# Antibody interface changes against toxin HicA

The target is toxin HicA: MPKLRPEKPTEVIRKLRQLGFEGPFGGGRHPVMRRPQTGKKISVPMHKGQDLPIGTLRAILRAVGISIEEWAKL

The starting antibody Fv, numbered sequentially along each chain, is: VH: QVQLVQSGAEVKKPGSSVKVSCKASGGDFRYQAIHWVRQAPGQGLEYLGYILPITKDTNYNEKFKGRVTITADKSTSTAYMELSSLRSEDTAVYYCARASSPSERENQNYWGQGTMVTVSS VL: DVVMTQSPLSLPVTLGQPASISCRSSQSEVDDYGYHEVYWFQQRPGQSPRRLIYKVSNRDSGVPDRFSGSGSGTDFTLKISRVEAEDVGVYYCMQRTHNYVTFGQGTKLEIK

Backbone model:
């Protein structure tokens, strides 16, 4: 059973793009990614040079609606 | 090549429900949002909603408030649209549609052949 | 709700001549993040709809280059530089910039 671990922002963005998201977009605020197929938007909080912490990743997965197991396969 | 094949025409009585299927072939069904659109005779297109199979994310046109349910079965690559409490104004051709895979070079939109649903007493 | 209003609703055209279809949105189609999600569809007689243009101006694969889309904000246009017999049908604009999808009422293109 895979466990969620901190991930690099570039890896998180790559996985979100596999799920059909485009982005990130945003001028001076939290970057937003959008899935054109559905219009769904998610905020991807990122701090330069830092991995996304587990709590942030869990919130992203919940917002996207994907399980940890599915996320790990991306 | 992506292909969407829908179930056959249906004749229904007011107050009943209909469930239209849309079987996808080609591409990776998990990553393909399936949209549903209907067209009453002589009328324009009307959006119903979508599902994205991998996340089960759905969104419905508020006009159909509680009457429409869209589902997907990944094992058979089939999406379903169920419309309940049917009325005569629900008589229409119902279409499913999808875009190309997210990883795709060709950005194309594919439509099923349509399913005529007739609601009459 | 976002209303998409097409003009004209009926468009008779002589073969080989240009055609232009206008679509006006009741709200801006550019969201806070710069998105334009306006699409154009063609429905030939007796057929399922077919997407021609995605994101305002991008042609789908296999769509002839005589079709072009343009616009921003609330005003969008589909142009056919030289109408051919196979272009007969109903054309719809669609928006999905907001949370839900709406179609224009359709423009019926006919050959005179």
């Amino acid at each position: 059973m895979p466990k969620l671990r901190p991930e690099k922002p570039t890896e998180v963005i790559r996985k979100l793009r596999q799920l059909g998201f485009e982005g990130p977009f945003g001028g001076g605020r939290h970057p937003v990614m959008r899935r054109p197929q559905t219009g769904k938007k998610i905020s991807v909080p990122m701090h330069k040079g830092q991995d996304l912490p587990i709590g942030t990743l869990r919130a992203i997965l919940r917002a996207v609606g994907i399980s940890i197991e599915e996320w790990a396969k991306l | 090549q992506v292909q969407l094949v829908q179930s056959g025409a249906e004749v229904k009585k007011p107050g009943s429900s209909v469930k239209v299927s849309c079987k996808a072939s080609g591409g990776d069904f998990r990553y393909q949002a399936i949209h549903w659109v209907r067209q009453a005779p002589g009328q324009g297109l009307e959006y119903l909603g979508y599902i994205l199979p991998i996340t089960k994310d759905t969104n419905y046109n508020e006009k159909f408030k509680g009457r429409v349910t869209i589902t997907a079965d990944k094992s058979t690559s089939t999406a379903y649209m169920e419309l309940s409490s049917l009325r005569s104004e629900d008589t229409a051709v119902y279409y499913c549609a999808r875009a190309s895979s997210p990883s795709e070079r060709e950005n194309q939109n594919y439509w099923g052949q349509g399913t005529m649903v007739t609601v009459s007493s | 709700d976002v209303v998409m209003t097409q003009s004209p609703l009926s468009l008779p055209v002589t073969l080989g001549q240009p055609a232009s279809i206008s679509c006006r949105s009741s709200q801006s189609e550019v969201d806070d993040y710069g998105y334009h999600e306006v699409y154009w569809f063609q429905q030939r007689p007796g057929q399922s709809p077919r997407r021609l243009i995605y994101k305002v101006s991008n042609r789908d694969s296999g769509v002839p280059d005589r079709f072009s889309g343009s616009g921003s904000g609330t005003d969008f246009t589909l142009k056919i530089s030289r109408v051919e017999a196979e272009d007969v049908g109903v054309y719809y604009c669609m928006q999905r910039t907001h949370n839900y999808v709406t179609f224009g009422q359709g423009t019926k293109l006919e050959i005179k």

All structures and binding effects here, however plausible, are computed predictions rather than measurements.

## 1. Light E37D and N99E

In the starting parent, light E37 lies against target R34 and forms a salt bridge with it, while light N99 has no stable partner. Together, the changes are predicted to be very helpful, and this design becomes the parent.

The shorter light D37 keeps the bridge, and light E99 pairs with target K40, so matching acids to these basic residues may explain the gain. Elsewhere, heavy Y31 gains a hydrogen bond to target Q18, and light K55 loses its bridge to target E22.

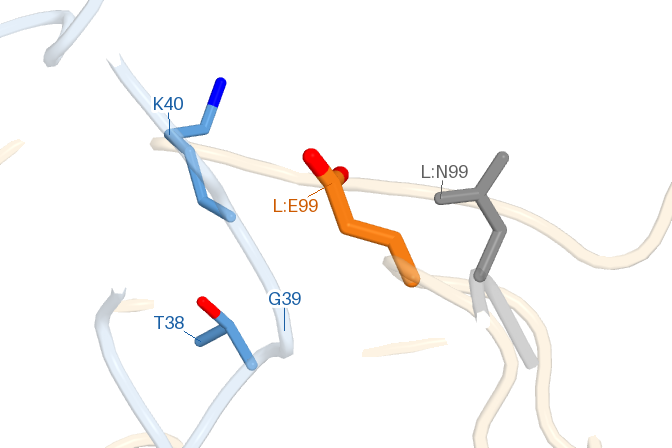
Light N99E near target T38, G39 and K40, with the old side chain gray, the new one orange and target residues blue. Throughout, dashed lines are the polar contacts of just the one model drawn; the text follows the consensus of the predictions, so the two can differ.

## 2. Heavy Y31F and Q32Y

Heavy Y31 rests on target Q18, L19 and L74 and hydrogen-bonds to Q18, while heavy Q32 only grazes target Q37. The prediction is that the pair is helpful, and both changes carry forward.

Heavy F31 keeps the packing and a backbone hydrogen bond with target Q37, so the ring seems to matter more than the hydroxyl. Heavy Y32 stays peripheral, and light E99 loses its salt bridge. These contacts do not explain the gain.

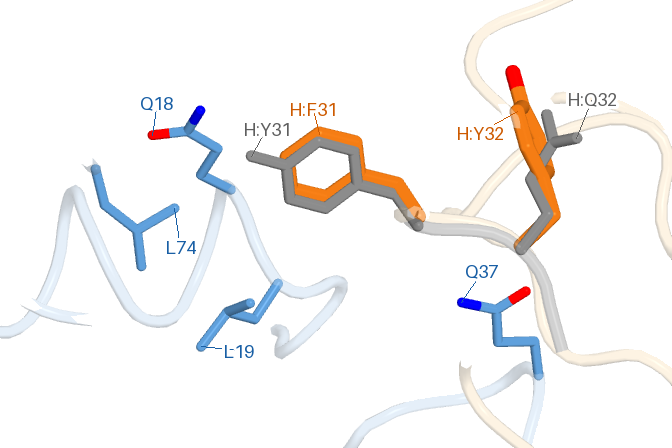
Heavy Y31F and Q32Y with target Q18, L19, Q37 and L74.

## 3. Heavy Y50F and L52W, light D32N and E99Y

Heavy Y50 sits against target T38, and heavy L52 against target R35. Light D32 touches target F25 and bridges to target K41, while light E99 leans on target K40. This set is predicted to be very harmful, so the parent stays.

Heavy W52 extends to target L19 and G20, and heavy F50 to target Q37, but the pose shifts and heavy F31 and A33 lose their backbone hydrogen bonds with Q37. Light N32 and Y99 make little or no contact. The tryptophan's bulk or the missing negative charges could be responsible.

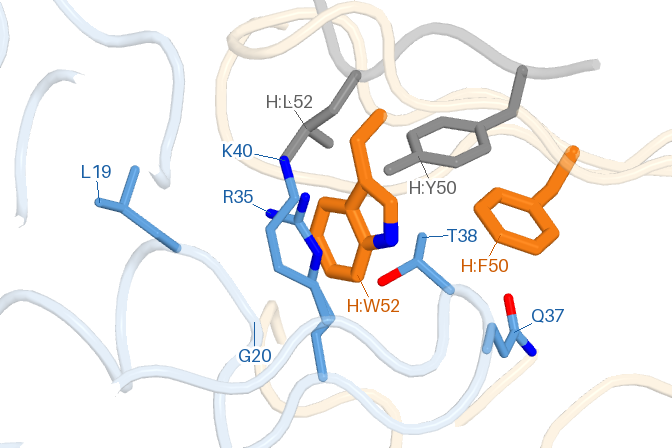
Heavy L52W and Y50F among target L19, G20, R35, Q37 and T38.

## 4. Heavy S101L, light D32E

Heavy S101 just brushes target Q37, and light D32 engages target F25 and K41. The two changes are predicted to be helpful and pass into the parent.

Heavy L101 settles against target Q37, neighboring heavy P102 meets target G20 and E22, and heavy R30 bridges to target E70. Light E32 gives up the aspartate's contacts, a loss that closer CDR-H3 packing may outweigh.

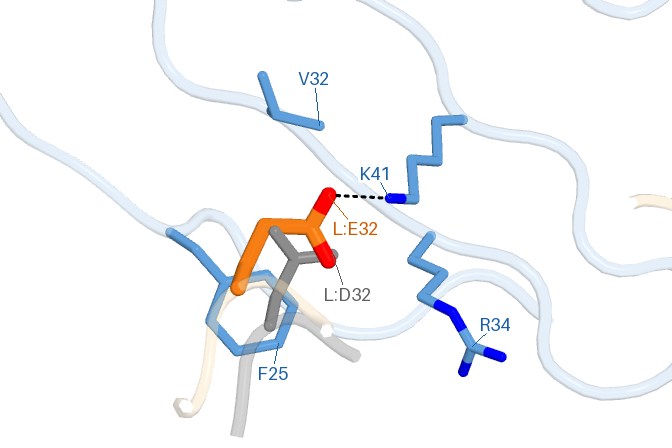
Light D32E beside target F25, V32, R34 and K41.

## 5. Heavy T55L and D57E, light V56A and H98D

Heavy T55 contacts target V64 and G65, and heavy D57 bridges to target R35 and K40. Light V56 has no lasting contact, and light H98 skims target T38 and G39. Predicted to be helpful as a group, all four changes are kept.

Heavy L55 now lies on target I66, a hydrophobic pairing that may contribute. Heavy E57 holds only the bridge to target R35, heavy R30 loses its bridge, and the light changes add no contacts. No single change can be credited.

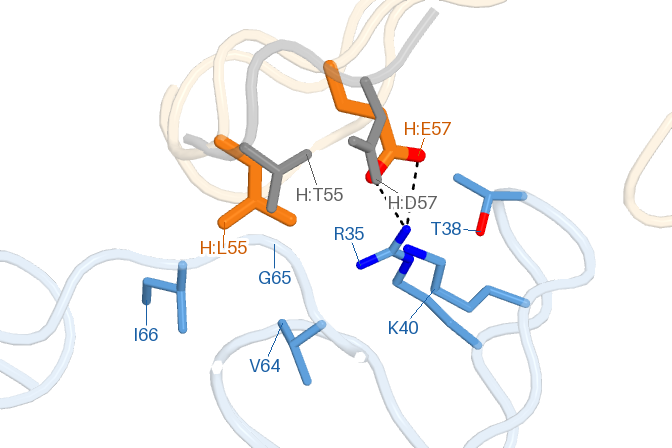
Heavy T55L and D57E with target R35, K40, V64, G65 and I66.

## 6. Heavy L55I and L101Y, light Y35A and D37R

Heavy L55 touches target I66, while heavy L101 in this parent only grazes target Q18, G20 and Q37. Light Y35 and D37 hold target R34 through packing and charge, respectively. The combination is predicted to be very harmful and is dropped.

No reliable pose emerges, so the new contacts are unknown. A plausible cause is that target R34 loses an aromatic neighbor and faces a positive charge in place of an acid.

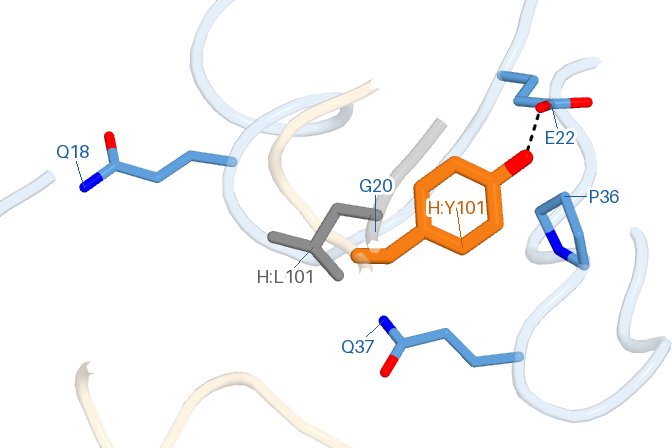
Heavy L101Y with target Q18, G20, E22, P36 and Q37.

## 7. Heavy H35L and I54K

Heavy H35 hydrogen-bonds to the backbone of target Q37, and heavy I54 rests on target L19. Replacing both is predicted to be very harmful, and the parent stands.

Leucine's side chain cannot make that hydrogen bond. Heavy K54 pairs with target E70, while heavy F31 comes off target Q18, L19 and L74. The new salt bridge apparently cannot repay the lost bond and packing.

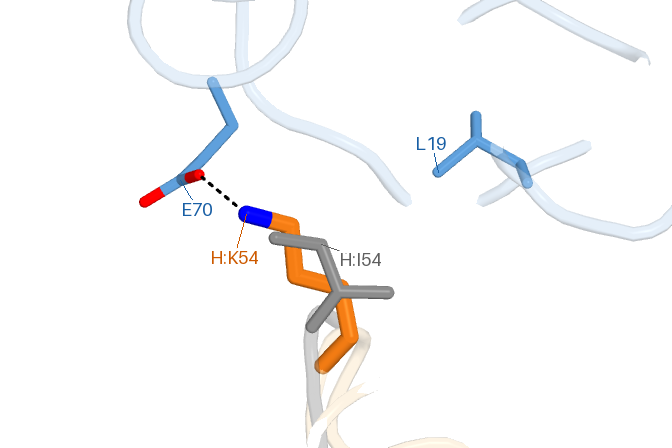
Heavy I54K near target L19 and E70.

## 8. Heavy L52I and S103E

Heavy L52 lies along target R35, and heavy S103 scarcely reaches target R17. The predicted effect is very harmful, so neither change is kept.

This design cannot be placed on the target with confidence. Isoleucine branches closer to the backbone than leucine and may fit poorly, but the added charge could equally be at fault.

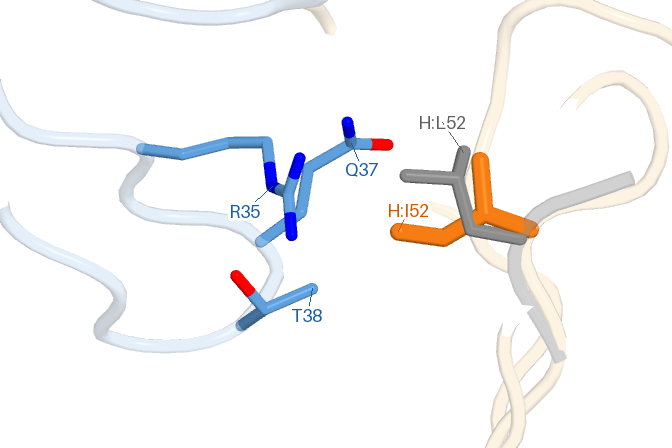
Heavy L52I laid onto the parent's pose, with target R35, Q37 and T38.

## 9. Heavy Y50N and L52Y

Heavy Y50 and L52 support target T38 and R35, respectively. These changes are predicted to be very harmful and are discarded.

There is no dependable pose to inspect. Every replacement of heavy L52 so far accompanies a large loss, which suggests a site shaped for leucine, although none is tested alone.

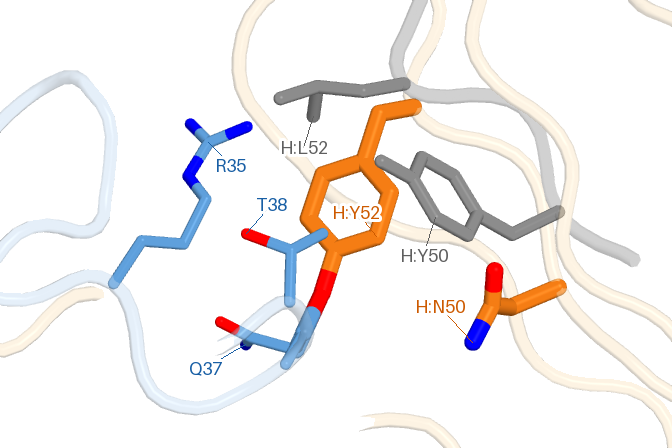
Heavy L52Y and Y50N with target R35, Q37 and T38.

## 10. Heavy F31Y, Y32K, Y50V and I54V

Heavy F31 covers target Q18, L19 and L74, and heavy Y32 brushes target Q37. Heavy Y50 contacts target T38, and heavy I54 contacts target L19. With this set predicted to be very harmful, the parent is retained.

The pose moves, heavy V50 hardly reaches the target, and heavy V54 goes to target E70. Heavy residues 31, 33 and 35 lose their hydrogen bonds with target Q37. Since earlier parents tolerate heavy Y31, the smaller valines or the lysine are likelier causes.

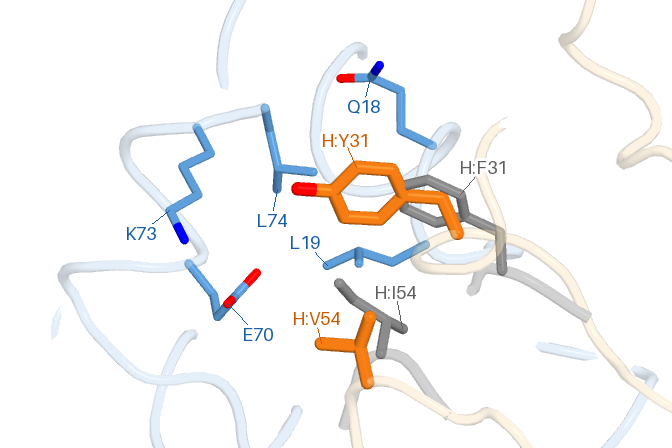
Heavy F31Y and I54V with target Q18, L19, E70, K73 and L74.

## 11. Heavy S103T and N107E, light Y35F and E99Q

Heavy S103 grazes target R17, and light Y35 lies against target R34. Heavy N107 and light E99 have no steady partners in this parent. The changes are predicted to be harmless but bring no clear gain, and they are not adopted.

Heavy T103 sits more fully on target R17, and light F35 keeps target R34 while adding target F25. The tyrosine hydroxyl appears dispensable.

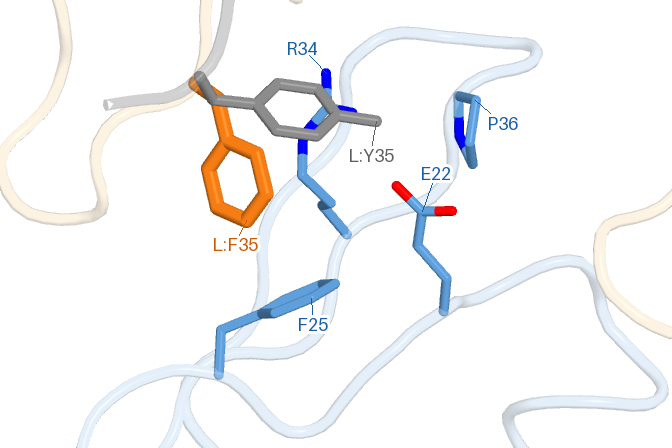
Light Y35F near target E22, F25, R34 and P36.

## 12. Heavy L101S, light Y35F

Heavy L101 makes only glancing contact with target Q18, G20 and Q37, and light Y35 rests on target R34. This pair is predicted to be harmful and is left behind.

Light F35 behaves as in design 11, but heavy P102 loses target G20, E22 and P36. Taken with design 4, this suggests that heavy L101 helps position the adjacent proline.

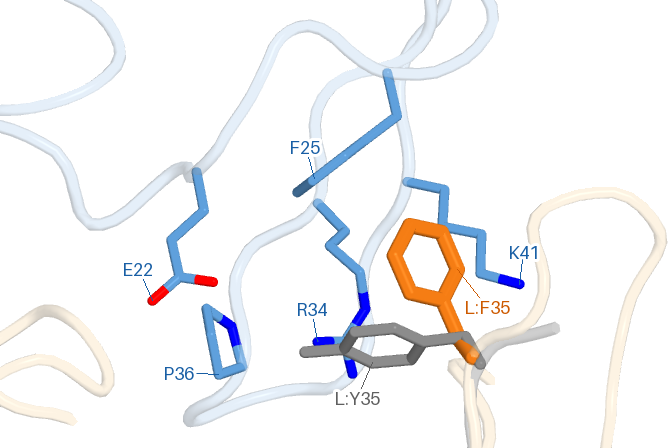
Light Y35F with target E22, F25, R34, P36 and K41.

## 13. Heavy E57D, light Y35F

Heavy E57 bridges to target R35, and light Y35 contacts target R34. Changing both is predicted to be harmful, leaving the parent in place.

Light F35 again adds target F25, while heavy D57 finds no stable partner. Aspartate makes this bridge before design 5, so the apparent need for glutamate's longer reach may depend on the surrounding loop.

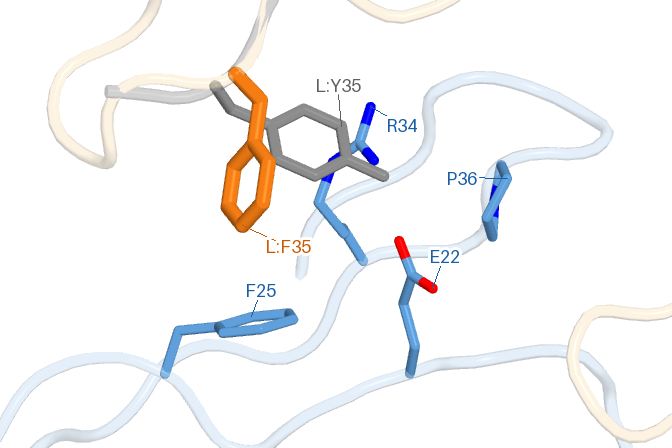
Light Y35F alongside target E22, F25, R34 and P36.

## 14. Heavy H35Q, light Y35W

Heavy H35 bonds to the backbone of target Q37, and light Y35 leans on target R34. The changes are predicted to be harmless, about level with the parent, which stays.

Heavy Q35 preserves the hydrogen bond that leucine loses in design 7, probably explaining the tolerance. Light W35 spreads over target F25, V32, R34 and K41 without evident benefit.

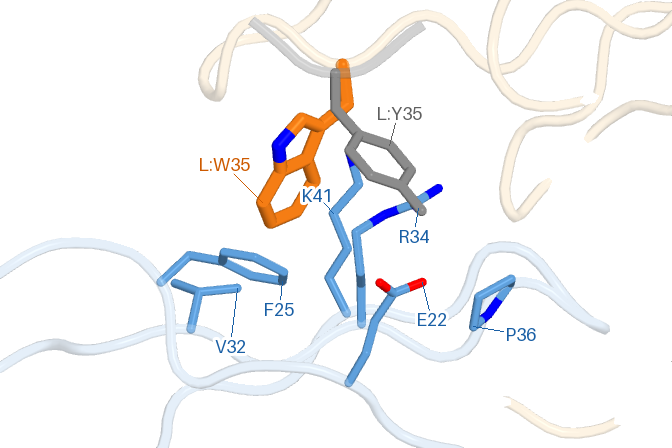
Light Y35W among target F25, V32, R34 and K41.

## 15. Heavy Y50A, light R96T

Heavy Y50 and light R96 both press on target T38, and the arginine also hydrogen-bonds to the backbone of target Q37. Shortening both is predicted to be very harmful, and neither change is taken up.

Heavy A50 loses contact, and light T96 only grazes target R34. The small side chains probably leave this target loop unsupported.

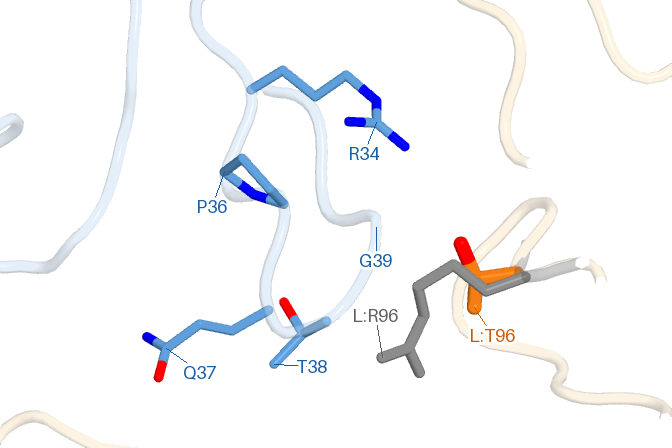
Light R96T with target R34, P36, Q37, T38 and G39.

## The final design and what the predictions favor

Design 5 is the best overall and is predicted to bind far better than the start. It carries heavy Y31F, Q32Y, T55L, D57E and S101L with light D32E, E37D, V56A, H98D and N99E.

Its sequence is: VH: QVQLVQSGAEVKKPGSSVKVSCKASGGDFRFYAIHWVRQAPGQGLEYLGYILPILKETNYNEKFKGRVTITADKSTSTAYMELSSLRSEDTAVYYCARASLPSERENQNYWGQGTMVTVSS VL: DVVMTQSPLSLPVTLGQPASISCRSSQSEVDEYGYHDVYWFQQRPGQSPRRLIYKASNRDSGVPDRFSGSGSGTDFTLKISRVEAEDVGVYYCMQRTDEYVTFGQGTKLEIK

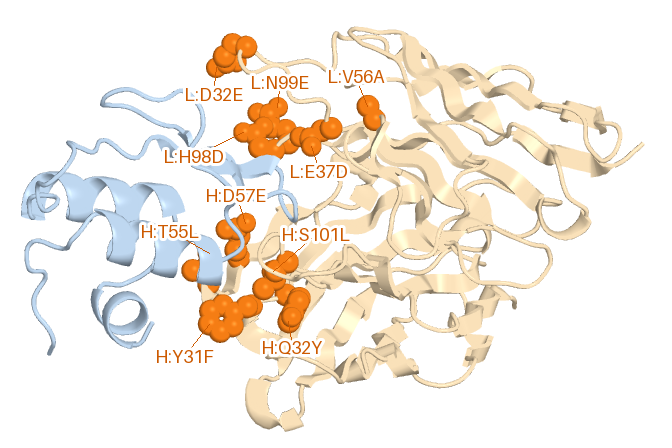
The final complex, with the target pale blue, the binder pale orange and side chains that differ from the start as orange spheres.

Because changes come in groups, preferences at single positions are inferences. The predictions favor a firm hold on the target loop at Q37 and T38. That means backbone hydrogen bonds from heavy F31 and A33, a donor such as histidine or glutamine at heavy 35, and the large side chains of heavy Y50 and light R96.

Around that loop, they favor acids facing basic residues: light D37 at target R34, heavy E57 at target R35 and light D31 at target K41. Light 35 accepts tyrosine, phenylalanine or tryptophan against target R34. Nonpolar side chains suit much of the rest, with heavy F31 and I54 on target L19, heavy L52 along target R35, heavy L55 on target I66, and heavy L101 apparently steadying heavy P102.

The predictions argue against replacing heavy L52, shrinking heavy Y50 or light R96, putting a positive charge at light 37, or trading hydrogen bonds with target Q37 for extra contacts elsewhere.